# Designing a minibinder against DNA-binding protein HU from Bacteroidales

Target sequence: MRKADIVDYLTSNTSLSRSQAITAIDSVFEAIEKSLCKDESVYIRGFATIKVCTTKERKARNISKGTTVIIPAQRTVKLVVSKQLKAKMNS

Starting binder sequence: GHYSEAEIEKLADKLLDALSAFTNAILSGKSTGEAADKFQKILKVANEINEKLSDKQAERAIRIVEEKAKETGKNVGPGLPFAKILLLP

All structures and binding outcomes here come from computed models of the complex, not from measurements.

## Round 1

What do the binder mutations F39->L, N50->W, D55->W and L86->G do to the starting design?

Prediction: The variant is far inferior by the score, with no reliable binding mode. N50, D55 and L86 all engage the target's R45 in the parent sequence, so disturbing them together may cost an anchor.

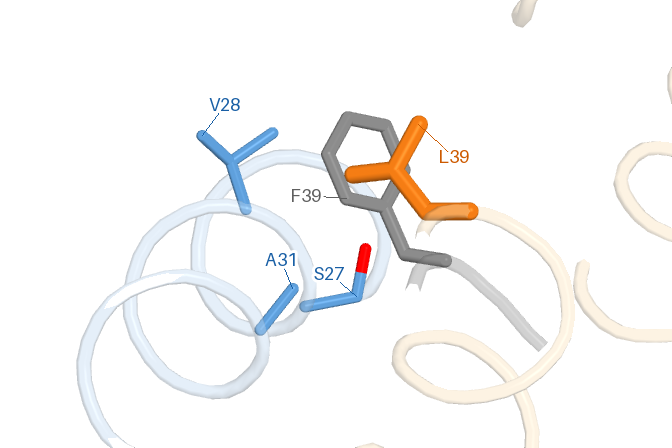
F39->L beside target S27, V28 and A31, with the old side chain gray, the new one orange and the target blue. In every panel, a dashed line is a polar contact in that particular model; the text counts only contacts that most of the models share.

## Round 2

How do F39->A, S54->E and L87->F fare?

Prediction: The score is essentially unchanged, and the parent sequence stays. A39 only grazes the target's V28 and A31, and position 87 loses its backbone hydrogen bond to target R45. New contacts from N47 and N50 to target S41 and Y43 may compensate.

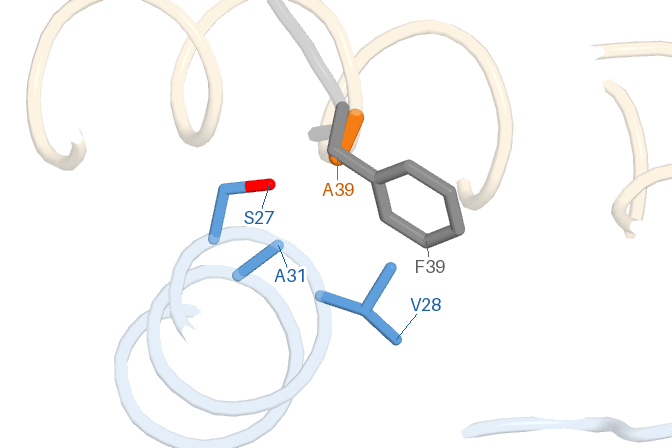
F39->A beside target S27, V28 and A31.

## Round 3

What follows from L27->F, G33->Q, D37->L and L86->M?

Prediction: Binding is expected to be much weaker. F27 gains packing against target L16 and Q20, and M86 keeps the backbone bond to target R45. Uncharged L37, however, loses the salt bridge to target K34, a plausible cost.

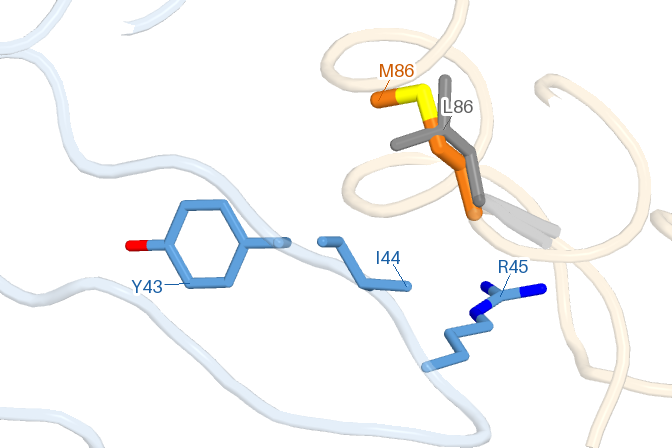
L86->M beside target Y43, I44 and R45.

## Round 4

What happens with F22->H, S31->N, P78->G and I85->L?

Prediction: The set is computed to be unfavorable. H22 trades packing on target A24 for a hydrogen bond to target S27, while G78 gives up proline's snug contact with target L16. The new bond may not repay the lost nonpolar contact.

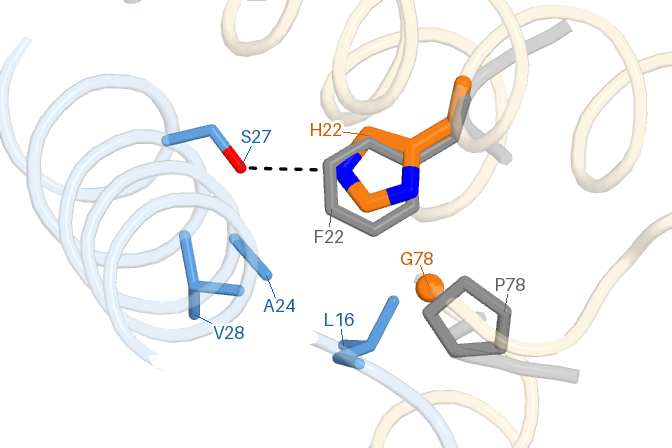
F22->H and P78->G beside target L16, A24, S27 and V28.

## Round 5

How does the binder respond to F22->N, G33->M and I85->W?

Prediction: It is predicted to bind far more weakly, and its placement becomes uncertain. Asparagine removes the ring that rests on target A24, and tryptophan may crowd the region near target I44.

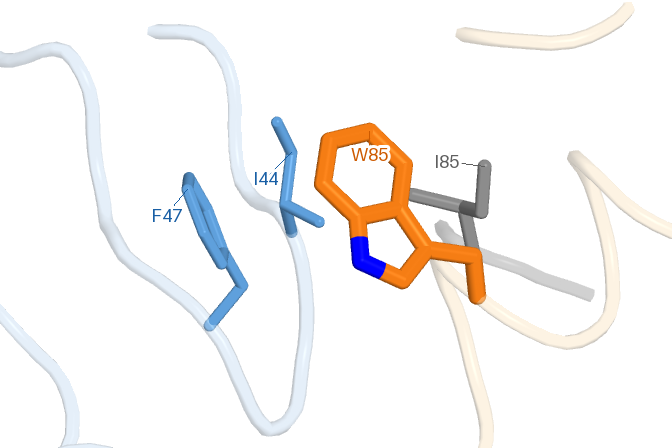
I85->W beside target I44 and F47.

## Round 6

What comes of E51->R, A61->V, V65->A and P81->V?

Prediction: This variant is superior by the score and becomes the parent sequence. V81 packs against the target's L10, where proline made no lasting contact. That nonpolar pairing may explain the gain, though the three mutations away from the interface could also contribute.

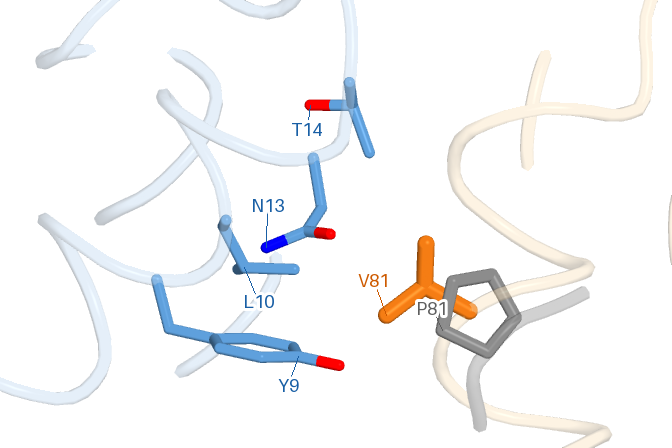
P81->V beside target Y9, L10, N13 and T14.

## Round 7

How do I26->H, A35->L and D37->Y compare with the parent sequence?

Prediction: They are computed to be highly unfavorable, leaving no trustworthy model of the complex. I26 normally nestles among target L16, Q20, T23 and A24, which may suit polar histidine poorly. Tyrosine also removes the charge facing target K34.

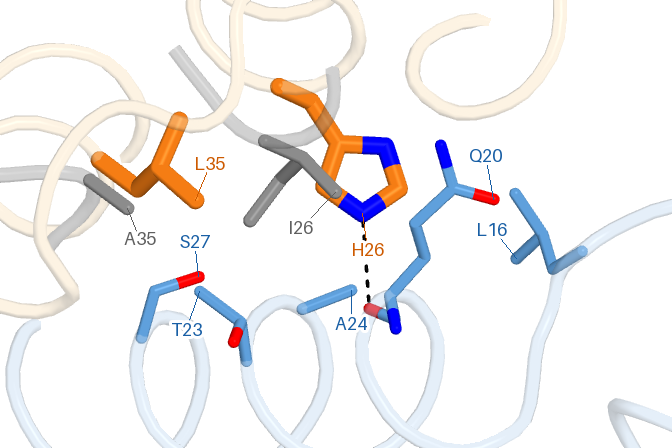
I26->H and A35->L beside target L16, Q20, T23, A24 and S27.

## Round 8

What is the effect of D37->E, F39->L, Q40->S and D55->K?

Prediction: Much weaker binding is expected, with no dependable docking position. K55 puts a positive charge where aspartate paired with target R45, and serine is probably too short to copy Q40's packing on target A31 and K34.

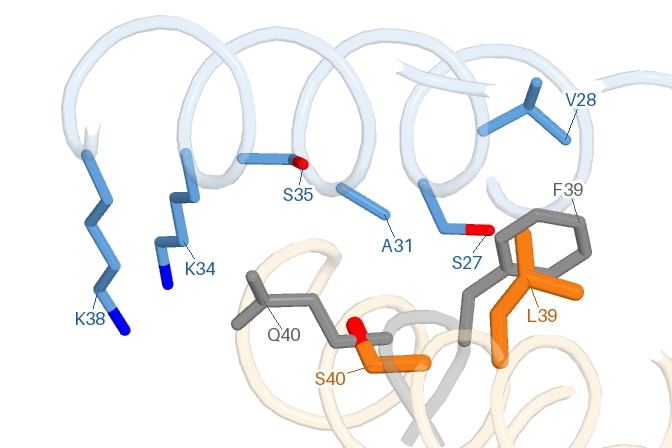
F39->L and Q40->S beside target V28, A31, K34 and S35.

## Round 9

Where do F22->L, D37->E, L43->R and I85->F lead?

Prediction: By the score, the result is far inferior, and the complex cannot be modelled with confidence. L43 sits against the target's nonpolar A31 and I32, where burying a charged arginine would likely be costly.

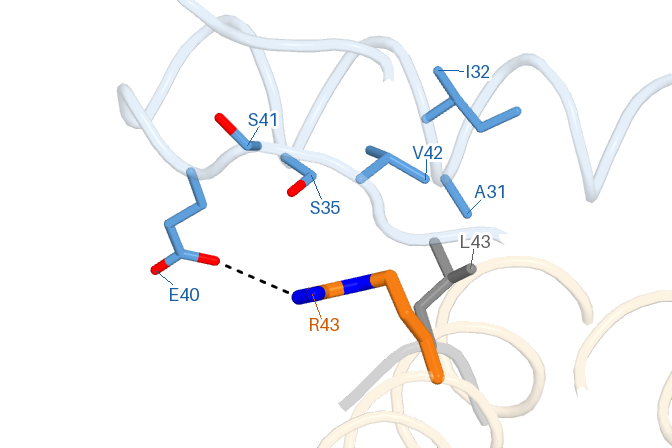
L43->R beside target A31, I32, S35 and V42.

## Round 10

What about L27->A, L43->A and A58->K?

Prediction: The binder is predicted to bind much more weakly, again without a clear placement. Alanine may leave a gap against target A31 and I32, while K58 could bring a repelling charge near target R45.

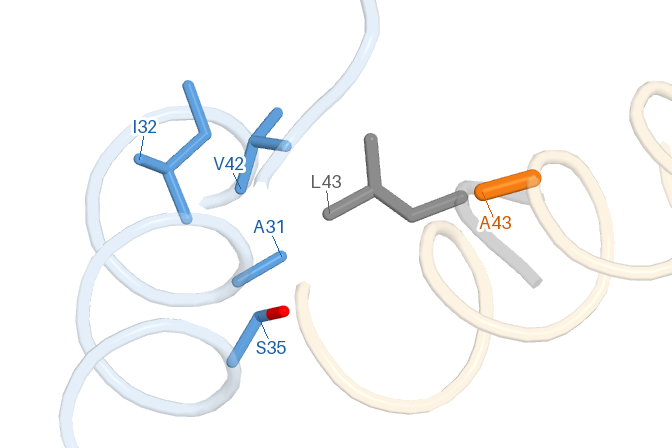
L43->A beside target A31, I32, S35 and V42.

## Round 11

What do E7->D, S28->A, T32->V and A35->V bring?

Prediction: The combination is computed to be about neutral and is not kept. V32 extends threonine's packing to target T23 and E30, and V35 settles against target S27. Meanwhile F22 loses target A24 and I26 loses target T23, so gains and losses may cancel.

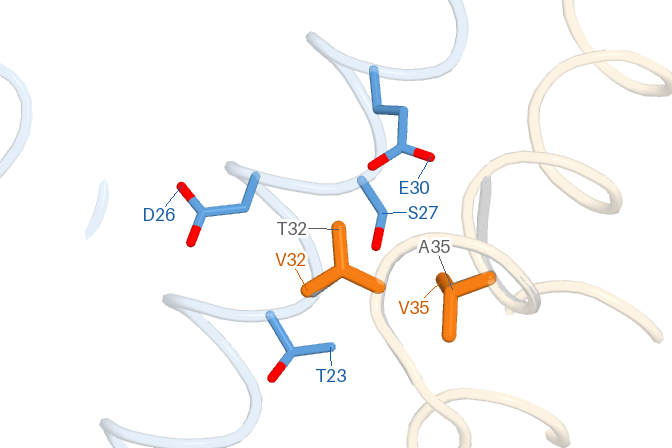
T32->V and A35->V beside target T23, D26, S27 and E30.

## Round 12

How does the design fare with L27->N, F39->V and L87->N?

Prediction: Expected binding is far weaker. V39 still packs on target V28 and A31, but L43 loses target A31 and I32, and I49 loses its backbone bond to target R45. Since alanine at 39 is tolerated in round 2, a smaller side chain there is unlikely to be the whole explanation.

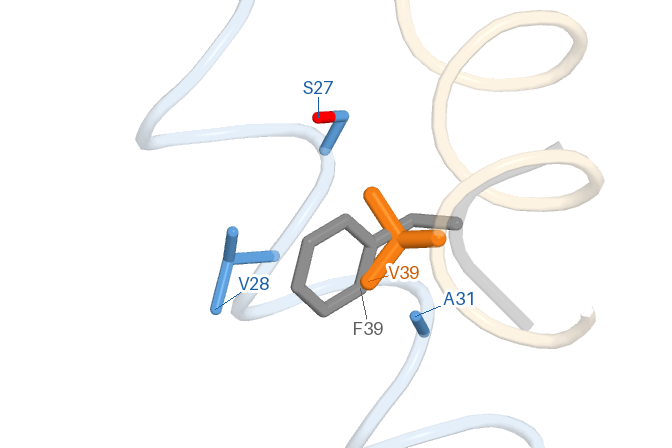
F39->V beside target S27, V28 and A31.

## Round 13

What happens with L19->M, K41->A and K68->R?

Prediction: The variant is predicted to bind more tightly and takes over as the parent sequence. None of these positions touches the target consistently, before or after, so the contacts do not explain the gain.

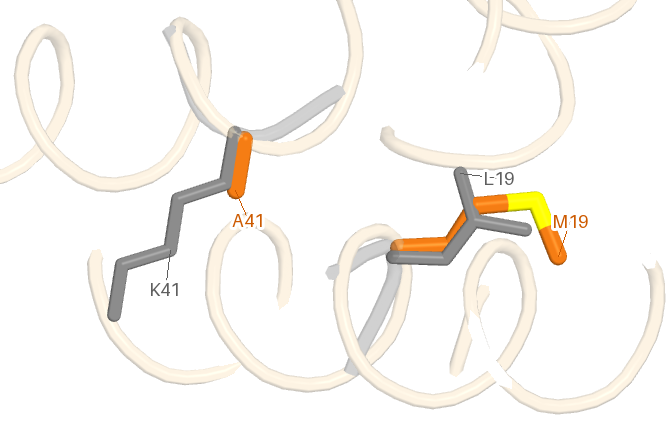
L19->M and K41->A, with no target residue close enough to draw.

## Round 14

What follows from K14->R, E59->K and V76->I?

Prediction: The score is about level, so the parent sequence is retained. Neither the old nor the new side chains make lasting contact with the target, consistent with the small effect.

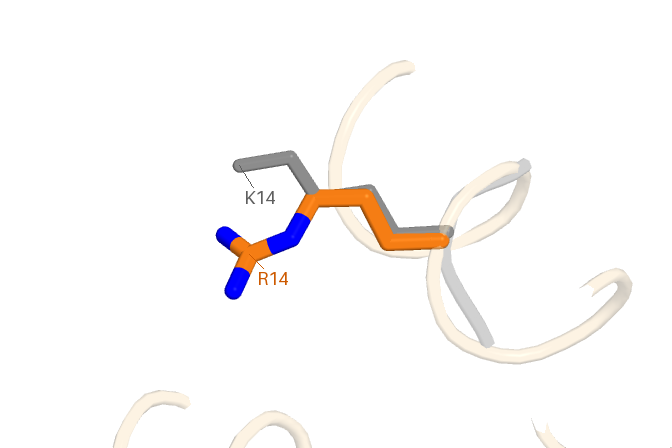
K14->R, with no target residue close enough to draw.

## Round 15

How do T32->V, L43->F, P78->Q and L87->T perform?

Prediction: Together they are computed to be strongly unfavorable. V32 spreads its contacts as in round 11, and F43 additionally reaches target V42. But Q78 loses target T14, T87 loses the backbone bond to target R45, and hydrogen bonds from Q40 and N47 to target S35 and S41 disappear. The larger F43 may be shifting its helix.

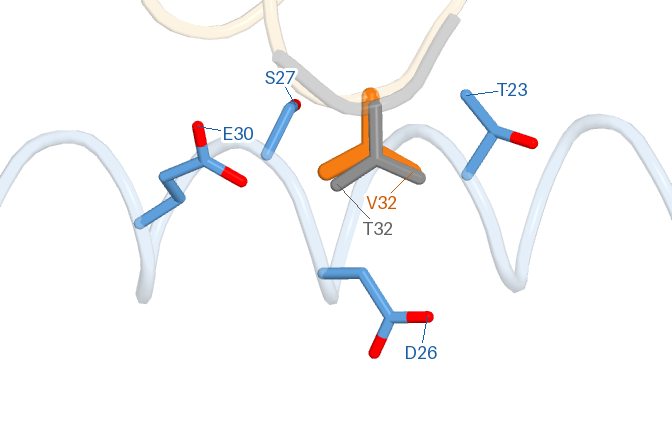
T32->V beside target T23, D26, S27 and E30.

## Round 16

What is the result of L27->V, Q40->H, D55->E and L86->F?

Prediction: The variant is inferior by the score. Binder H40 bonds to the target's E40, replacing glutamine's contacts with target A31, K34 and S35, and F86 adds packing on target V42 and I44. Yet E55 forms no salt bridge with target R45 despite keeping the charge, and I49 and N50 lose hydrogen bonds to target R45 and Y43. Those losses may outweigh the gains.

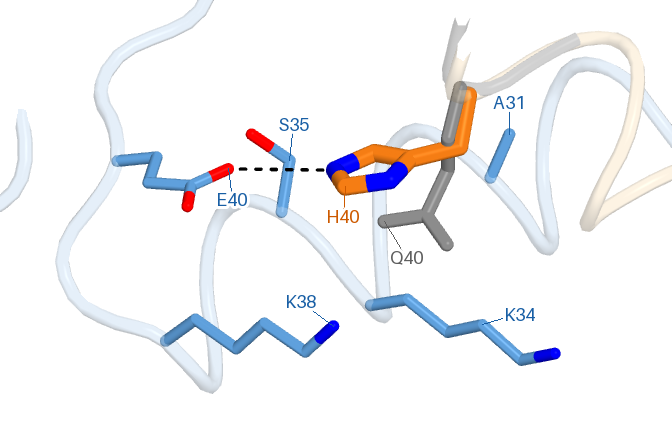
Q40->H beside target A31, K34, S35, K38 and E40.

## Round 17

What do A35->Q, N50->M, A58->W and I85->M do?

Prediction: The design is predicted to bind far more weakly. W58 packs against target R45, but methionine cannot reproduce N50's hydrogen bonds to that arginine and the target's Y43 backbone. F22 and I26 also lose packing, suggesting a wider disturbance.

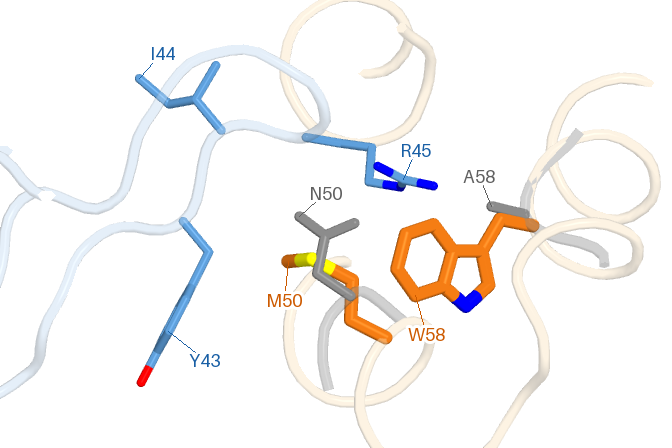
N50->M and A58->W beside target Y43, I44 and R45.

## The overall best design

Final binder sequence: GHYSEAEIEKLADKLLDAMSAFTNAILSGKSTGEAADKFQAILKVANEINRKLSDKQAERVIRIAEERAKETGKNVGPGLVFAKILLLP

This design carries E51->R, A61->V, V65->A and P81->V from round 6, plus L19->M, K41->A and K68->R from round 13. It is far superior to the start by the score, and its interface is modelled with confidence.

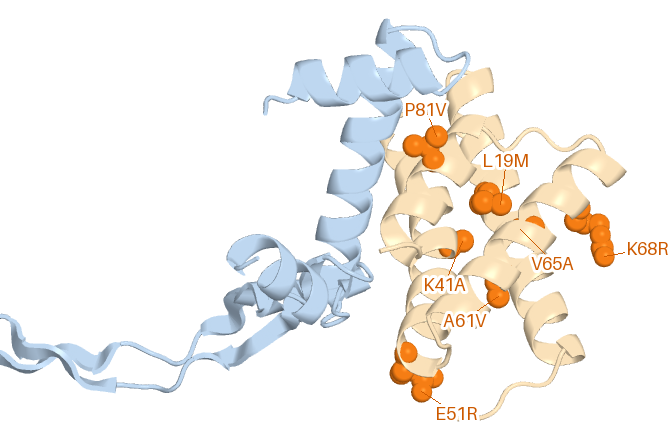
The final complex, with the target pale blue, the binder pale orange and the mutated side chains as orange spheres.

## What this target wants

Because mutations always come in groups, preferences at single positions are inferences.

Along the target's helices, the predictions favor well-fitted nonpolar side chains: binder F22 and I26 around target A24, L43 against target A31 and I32, and P78, V81 and F82 over target L10, T14, L16 and V28. Binder F39 packs here too, though one variant tolerates alanine.

They also favor precise polar partners: binder D37 for target K34, Q40 for target S35, and N47 and N50 for the target's S41 and Y43 backbone. Target R45 is the hub, held by binder N50, D55 and the backbone at 49, 53, 86 and 87.

The predictions discourage removing or lengthening either aspartate, placing positive charge near target R45, resizing L43, and introducing polar residues at 22, 26 or 78. Every variant altering L27 or I85 also scores lower, although both touch the target only lightly. Extra packing is not favored when it comes at the expense of the existing hydrogen bonds and salt bridges.